The surface that this nanobody covers is a patch of helix and neighbouring β-strand on a 23S rRNA methyltransferase from Lactobacillales. The target sequence may represent a single domain of the enzyme.

Target: MKNWLKEGIQPTVVLVDPPRKGLTESFIKASSQTGADRIAYISCNVATMARDIKLYQELGYELQKVQPVDLFPQIHHVECVALLVRAD

Starting nanobody (VHH): QVQLQESGGGLVQPGGSLRLSCAASGFTVRDYLMGWFRQAPGKEREFVAASISSLGLTNYADSVKGRFTISTDNAKNTVYLQMNSLNSGDTAVYYCAAQKGGYDFRNFEPYADYWGQGTQVTVSS

Computed backbone of the complex, before any changes:
């Protein structure tokens, strides 16, 4: 992400699939600074997802839609996909 | 039979606070997209706040950020709107709404399946 900013890359969509501990604040800030129109957040941990989405909202993204996905119903694992859109 | 019942509205001075309640029956609020809307006389109904309690997610209109807080008591099957630092622009009828199924924040109002009757909030000096 930071290398993209140095090279002037401006993606339309940033897809993130963080580990259970979520994203770092520096990654969230850097991904926001790319100017991407949308962030697609794939999560395996509701608590860290909620924390990270709150910071994206503070940085100018709006929560558009959330889709829970039960990929592994036999093992207490709930996945979510959240779509965030840049507020104009 | 699904029902949403708002309460807690009233007359308040500028700078004051109120807490609205939305008691739900016929479904479990924890797993629904729950929200608050408001309509001032002569104006279109506007979004105020929404939450998905099971995911810990909230969203607020810009005009109320930092002043209003949406919350849920799952044991009472009730959604709250804590309104602080009220001003005359907050005068409106406040409605509770629920969206069954998907969690579409952008299209919440047109996809809302259930609406309460509303509770009047009046901010006056």
């Amino acid at each position: 992400m930071k290398n993209w900013l140095k090279e002037g890359i401006q993606p339309t969509v940033v897809l993130v699939d963080p580990p259970r501990k979520g994203l770092t604040e520096s990654f969230i800030k850097a991904s926001s600074q790319t100017g991407a129109d949308r962030i697609a957040y794939i999560s395996c941990n509701v608590a860290t997802m909620a924390r990270d989405i709150k910071l994206y909202q503070e940085l100018g993204y709006e929560l558009q839609k959330v889709q829970p996905v039960d990929l592994f119903p036999q093992i207490h694992h709930v996945e979510c996909v959240a779509l965030l859109v840049r507020a104009d | 039979q699904v029902q949403l019942q708002e309460s807690g509205g009233g007359l308040v001075q500028p700078g004051g606070s109120l807490r609205l309640s939305c008691a739900a029956s016929g479904f479990t609020v924890r797993d629904y997209l729950m929200g608050w809307f408001r309509q001032a006389p002569g104006k279109e109904r506007e979004f105020v706040a929404a939450s998905i309690s099971s995911l810990g997610l909230t969203n607020y209109a810009d005009s109320v950020k930092g002043r209003f807080t949406i919350s849920t008591d799952n044991a009472k099957n009730t959604v709250y709107l804590q309104m602080n630092s009220l001003n005359s622009g907050d005068t409106a009828v406040y409605y509770c709404a629920a969206q069954k199924g998907g969690y579409d924040f952008r299209n919440f109002e047109p996809y809302a399946d259930y609406w309460g009757q509303g509770t009047q909030v009046t901010v006056s000096s």

Residues are numbered sequentially along each chain, without an antibody numbering scheme. All structures and effects on binding described here come from computational prediction, and none from a laboratory test.

The starting binder meets the target through CDR2 and CDR3. In CDR2, L55 rests against target V46 and C80, and L57 lies among target A50, I53, L63 and V66, where helix meets strand. Binder N59 and the backbone of T58 hydrogen-bond to target Q57. In CDR3, Y103 lies against target V66 and P68 and forms a backbone-to-backbone hydrogen bond with V66. Binder F105 and R106 bond in the same way to target Q64 and also rest against it, with F105 reaching target L63 as well.

Each design is made from, and compared with, the best sequence so far, called the parent sequence.

The first design is L57V/F105Y, and the predicted call is far worse. Valine shortens the CDR2 side chain that reaches target A50, I53, L63 and V66, while tyrosine adds a hydroxyl to the CDR3 ring beside target L63 and Q64. No reliable binding arrangement emerges. An underfilled hydrophobic patch and a poorly accommodated hydroxyl are both plausible causes, and the pair cannot distinguish them. Neither replacement is kept.

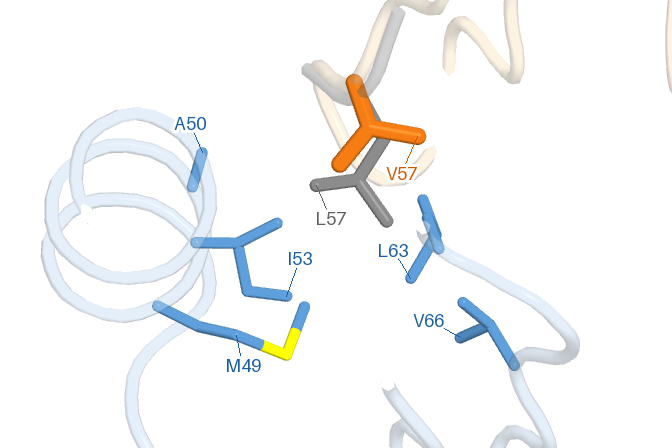
L57V laid onto the parent's pose near target M49, A50, I53, L63 and V66, with the old side chain gray, the new one orange and target residues blue. In every panel, a dashed line is a polar contact in that particular model; a bond that most other predictions lack is treated as absent in the text.

The G56D variant is predicted to bind about as strongly as the parent sequence. This CDR2 glycine only grazes target A50, whereas aspartate settles against it. A carboxylate has little to gain from an alanine methyl group, which may be why the added contact brings no benefit. Glycine stays.

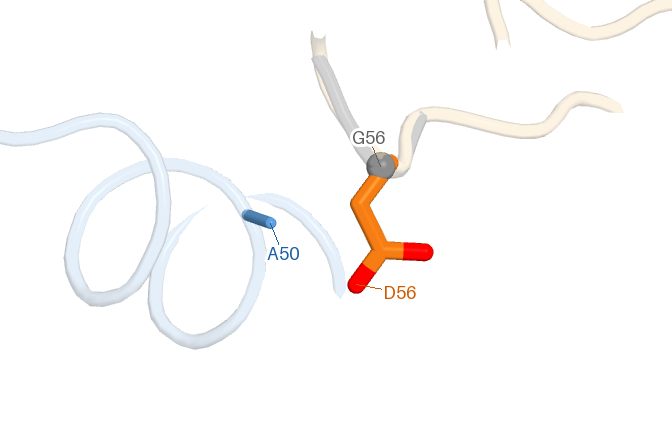
G56D beside target A50.

For L55I/N59W, the computed verdict is strongly destabilizing for binding. In the parent sequence, L55 contacts target V46 and C80, and N59 hydrogen-bonds to target Q57. Isoleucine moves the side-chain branch closer to the backbone, and tryptophan puts a bulky ring in place of a small amide. Either could disturb the fit of CDR2, but the variant cannot be placed on the target with confidence. It is discarded.

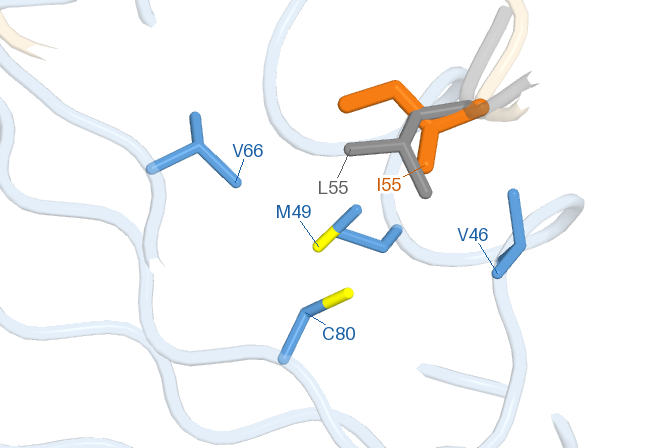
L55I laid onto the parent's pose, with target V46, M49, V66 and C80.

S54Y on the binder moves predicted binding up relative to the parent sequence. Serine at this CDR2 position brushes target V46, and tyrosine brushes both V46 and P68. The ring may offer a little cover to this nonpolar surface, although such light contacts do not really explain the gain. S54Y joins the parent sequence.

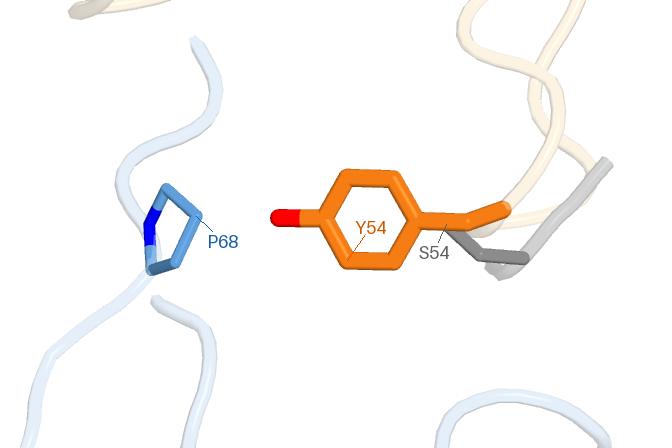
S54Y near target P68.

With Y103M installed, the nanobody is expected to be an inferior binder. Methionine keeps the backbone bond to target V66 but loses the ring's packing against V66 and P68. The effects spread: binder T58 and R106 lose their backbone bonds to target Q57 and Q64, respectively, and binder L57 leaves V66. New contacts from binder I52, Y54 and L57 to target V66, P68 and K54, in that order, do not compensate. The ring appears to help seat the whole interface, and Y103 is retained.

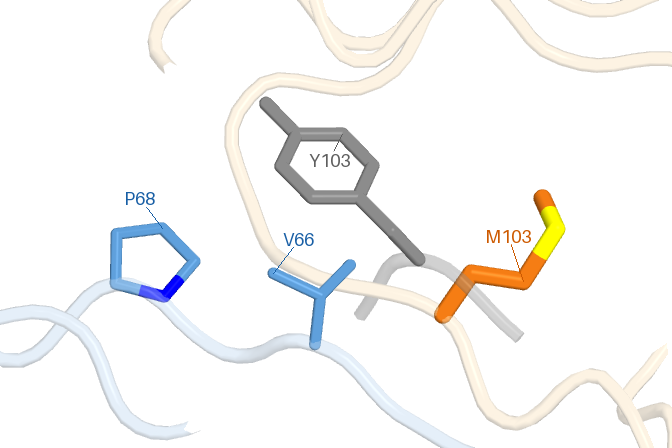
Y103M with target V66 and P68.

For L57M, the predicted call is far worse. In the current parent sequence, leucine touches target M49, A50, I53 and V66. Methionine exchanges A50 for target L63, and binder I52 gains contact with V66. So modest a rearrangement does not account for so large a loss. Possibly the site prefers compact, branched leucine to a flexible chain of similar hydrophobicity. Leucine stays.

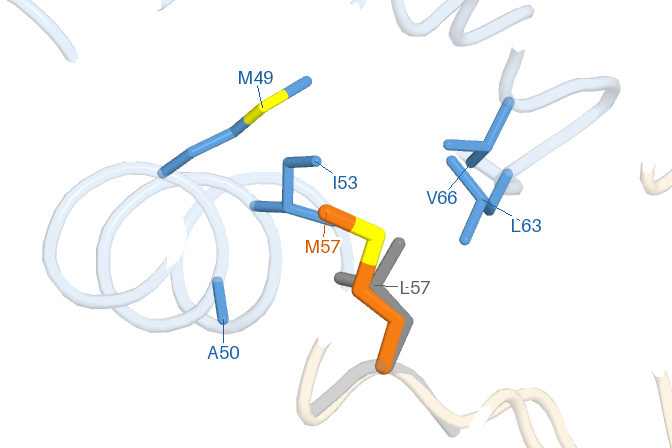
L57M among target M49, A50, I53, L63 and V66.

The T58W/N59W variant is predicted to bind much less strongly. In the parent sequence, the T58 backbone hydrogen-bonds to target Q57, which N59 now only skims. The variant has no dependable pose from which to read new contacts. Adjacent tryptophans may be too bulky for this polar part of the interface, and the pair is dropped.

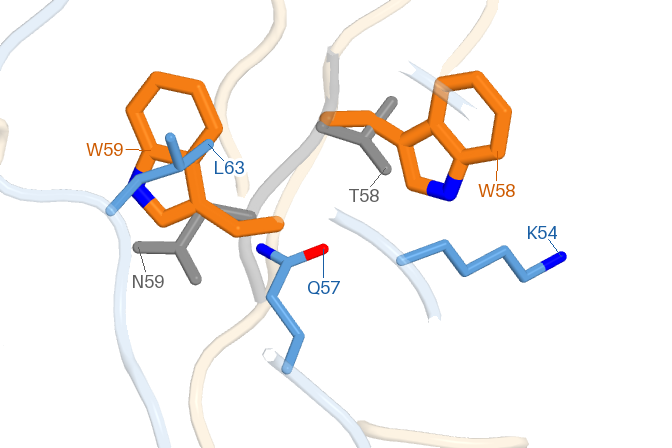
T58W/N59W laid onto the parent's pose, with target K54, Q57 and L63.

The next design, G56I/F105M, is computed to be destabilizing for binding. Isoleucine lies against target V46 and A50, where glycine hardly reaches A50. Methionine preserves the contacts of F105 with target L63 and Q64, including the backbone bond, but loses the one the ring now makes with V66. Elsewhere, binder I52 gains target V66 and binder L57 gains target L63. Losing the aromatic ring or the backbone freedom of glycine could outweigh this added packing. Neither replacement is kept.

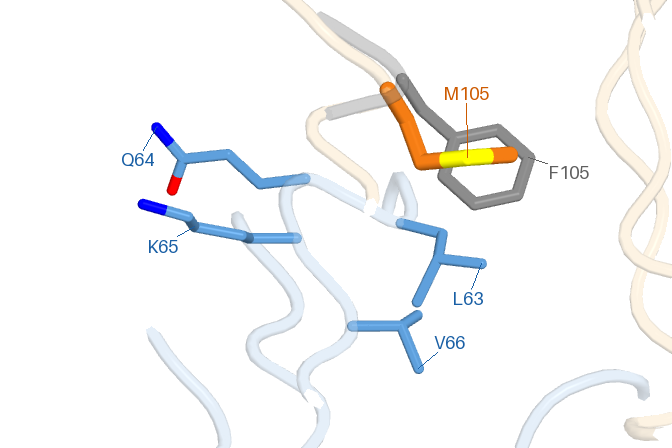
F105M with target L63, Q64, K65 and V66.

Y103V/D104V on the binder sends predicted binding sharply down, and no trustworthy pose remains. The pair removes the ring that covers target V66 and P68, along with an aspartate lightly touching target Q64 and K65. The result agrees with Y103M, although consecutive β-branched residues might also distort CDR3. The parent sequence is unchanged.

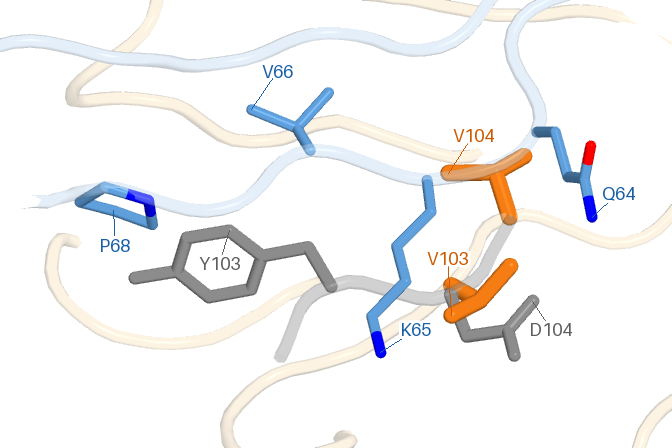
Y103V/D104V laid onto the parent's pose, with target Q64, K65, V66 and P68.

With G102D installed, the nanobody is expected to be a roughly equivalent binder. This CDR3 glycine makes glancing contact with target K65, V66 and Q67, while aspartate rests against K65 and forms a salt bridge with it. Surface charges give up favorable interactions with water when they pair, which may cancel the attraction here. The replacement is not carried forward.

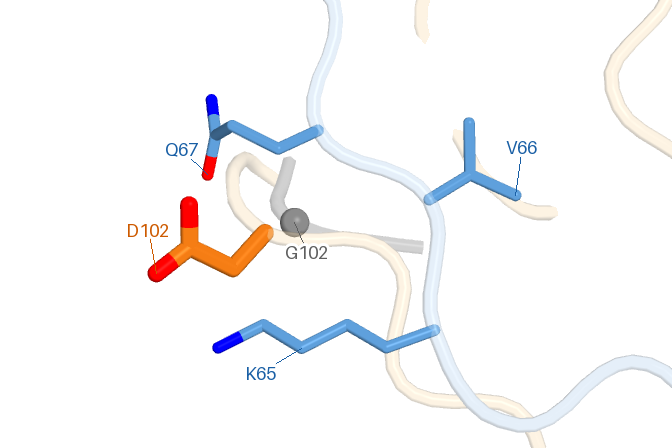
G102D beside target K65, V66 and Q67.

For R106H, the predicted call is no real difference. Like arginine, histidine lies against target Q64 and shares a backbone hydrogen bond with it. Such a bond uses no side-chain atoms, which probably explains the tolerance at this CDR3 position. The parent sequence keeps R106.

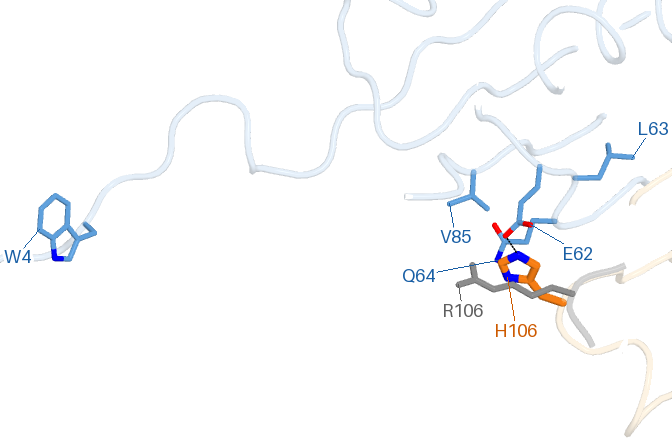
R106H with target W4, E62, L63, Q64 and V85.

The Y103M/D104N variant is predicted to bind far less strongly and cannot be positioned reliably. It again removes the ring over target V66 and P68, and it neutralizes the aspartate near target Q64 and K65. Because Y103M alone does less damage, D104 may contribute more than its faint contacts suggest, perhaps through charge or loop shape, though it is not tested alone. Both replacements are discarded.

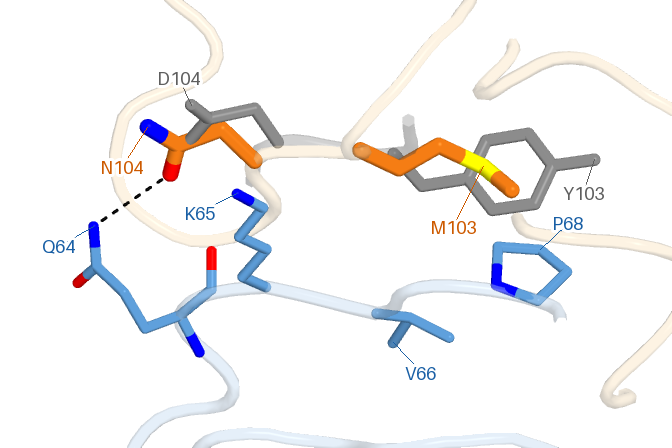
Y103M/D104N with target Q64, K65, V66 and P68.

For G102K, the computed verdict is essentially neutral for binding. Lysine only skims target K65 and V66, much as glycine skims these and Q67. Since neither a negative nor a positive side chain shifts the outcome, charge at binder position 102 seems to matter little. Glycine remains.

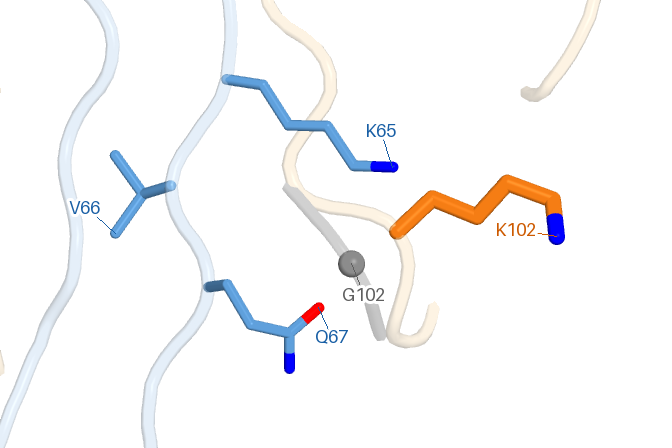
G102K beside target K65, V66 and Q67.

R106T on the binder leaves predicted binding about level with the parent sequence. Threonine gives up arginine's packing against target Q64 but preserves the backbone bond. Taken with R106H, this suggests that the position works mainly through its main chain. The replacement is not adopted.

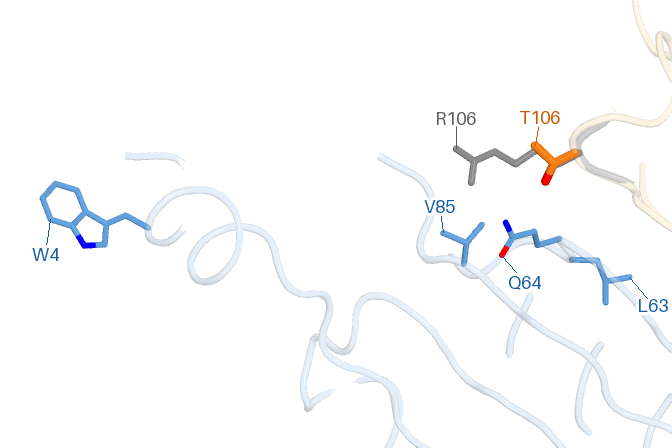
R106T with target W4, L63, Q64 and V85.

With L55Y/P110R installed, the nanobody is expected to be a superior binder. Tyrosine keeps leucine's contacts with target V46 and C80 and extends to M49 and V66. Around it, binder I52 gains target V66, and binder L57 shifts from V66 to target L63. Neither proline nor arginine at CDR3 position 110 touches the target consistently. Fuller coverage of the hydrophobic patch by the ring is therefore the likelier explanation, but an indirect effect of P110R cannot be excluded. Both replacements enter the parent sequence.

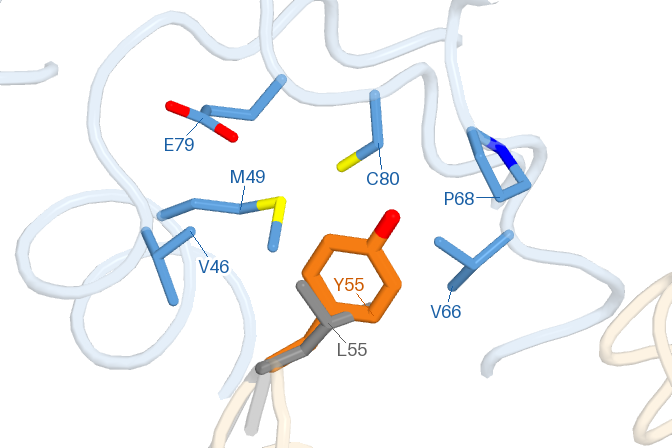
L55Y among target V46, M49, V66, P68, E79 and C80.

For Y55L/Y103I, the predicted call is far worse, with no credible pose. The design removes the CDR2 ring against target V46, M49, V66 and C80 together with the CDR3 ring against V66 and P68. Leucine at position 55 supports a defined complex in earlier designs, so suspicion falls on Y103I or on the combined loss. Both tyrosines stay.

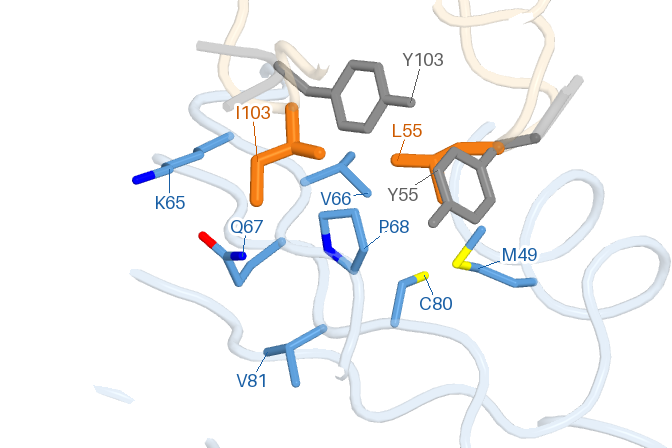
Y55L/Y103I laid onto the parent's pose, with target residues including M49, V66, P68 and C80.

The Y55N/R106E variant is predicted to bind much less strongly, and its placement is uncertain. Asparagine puts a small polar group where tyrosine covers target V46, M49, V66 and C80. Binder R106, still bonded to target Q64, now lies near the like charge of target R38, so glutamate might seem helpful. The earlier tolerance at position 106 points to Y55N as the main liability, though the pair does not prove it. Neither is kept.

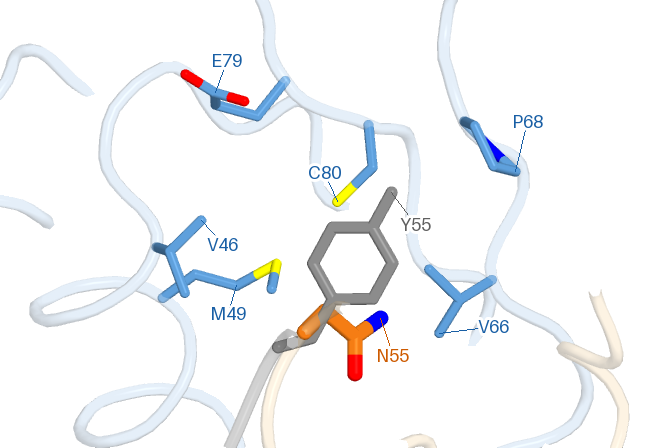
Y55N laid onto the parent's pose, with target V46, M49, V66, P68, E79 and C80.

The replacement N59T is computed to be stabilizing for binding. Asparagine makes only marginal contact with target Q57, E62 and L63, and threonine merely grazes Q57. These contacts do not explain the gain. Threonine favors extended backbone conformations and might steady this end of CDR2. N59T joins the parent sequence.

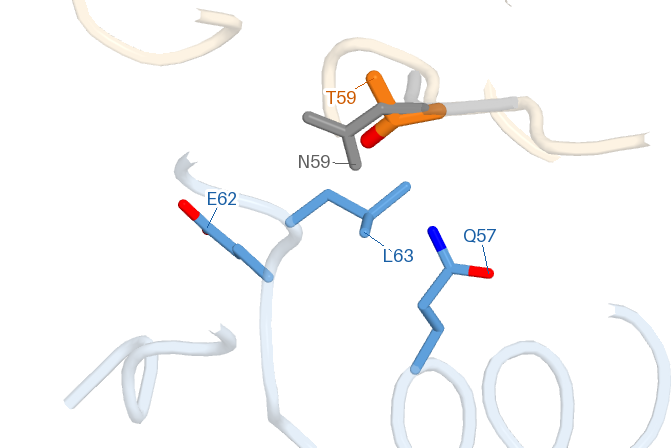
N59T near target Q57, E62 and L63.

L57F on the binder brings predicted binding steeply down. Phenylalanine retains leucine's contacts with target M49, A50, I53 and L63 and adds V66, but binder Y55 loses target M49. The larger ring may crowd its neighbour. Together with the methionine and valine designs, this suggests a site that selects for leucine's size and shape. L57 is retained.

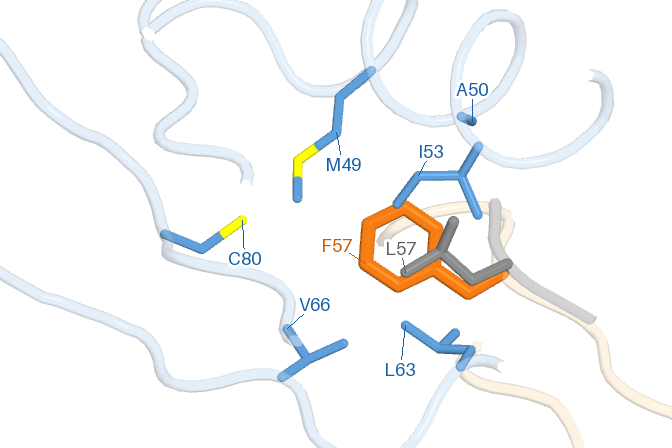
L57F among target M49, A50, I53, L63, V66 and C80.

The best design overall is S54Y/L55Y/N59T/P110R. It is predicted to bind far better than the starting nanobody, with moderate confidence in the modelled interface.

Final sequence: QVQLQESGGGLVQPGGSLRLSCAASGFTVRDYLMGWFRQAPGKEREFVAASISYYGLTTYADSVKGRFTISTDNAKNTVYLQMNSLNSGDTAVYYCAAQKGGYDFRNFERYADYWGQGTQVTVSS

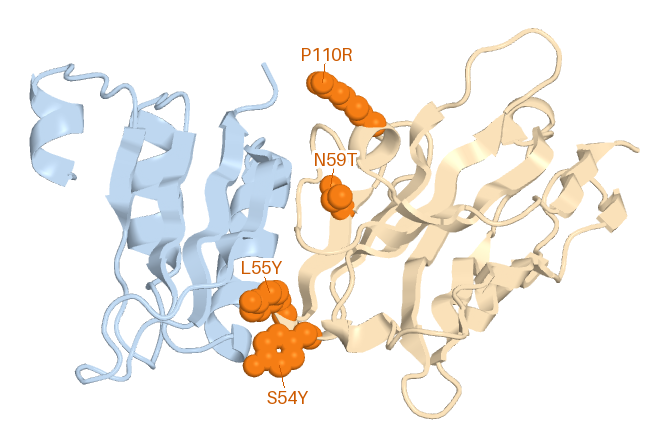
The final complex, with the target pale blue, the binder pale orange and side chains that differ from the start shown as orange spheres.

For this target, the predictions favor a binder that fills the hydrophobic patch between helix and strands while pairing its backbone with the strand edge. CDR2 supplies much of the filling, with a tyrosine at position 55 across target V46, M49, V66 and C80, and a leucine at 57 against target M49, A50, I53 and L63. Binder I52 adds contact with target V66, and the T58 backbone bonds to target Q57. CDR3 supplies the pairing, from position 103 to target V66 and from 105 and 106 to target Q64. Tyrosine is favored at 103, where it also covers target P68. Phenylalanine is the safest choice at 105, although it is replaced only in pairs.

At the binder's margins, the predictions favor tyrosine at 54 and threonine at 59, and they are indifferent to the single replacements tried at 56, 102 and 106, even when these add a contact or a salt bridge. They argue against reshaping L57 or removing the ring at 103 and, on the evidence of paired replacements, against a small polar residue at 55, loss of the aspartate at 104 and tryptophan at 58 or 59.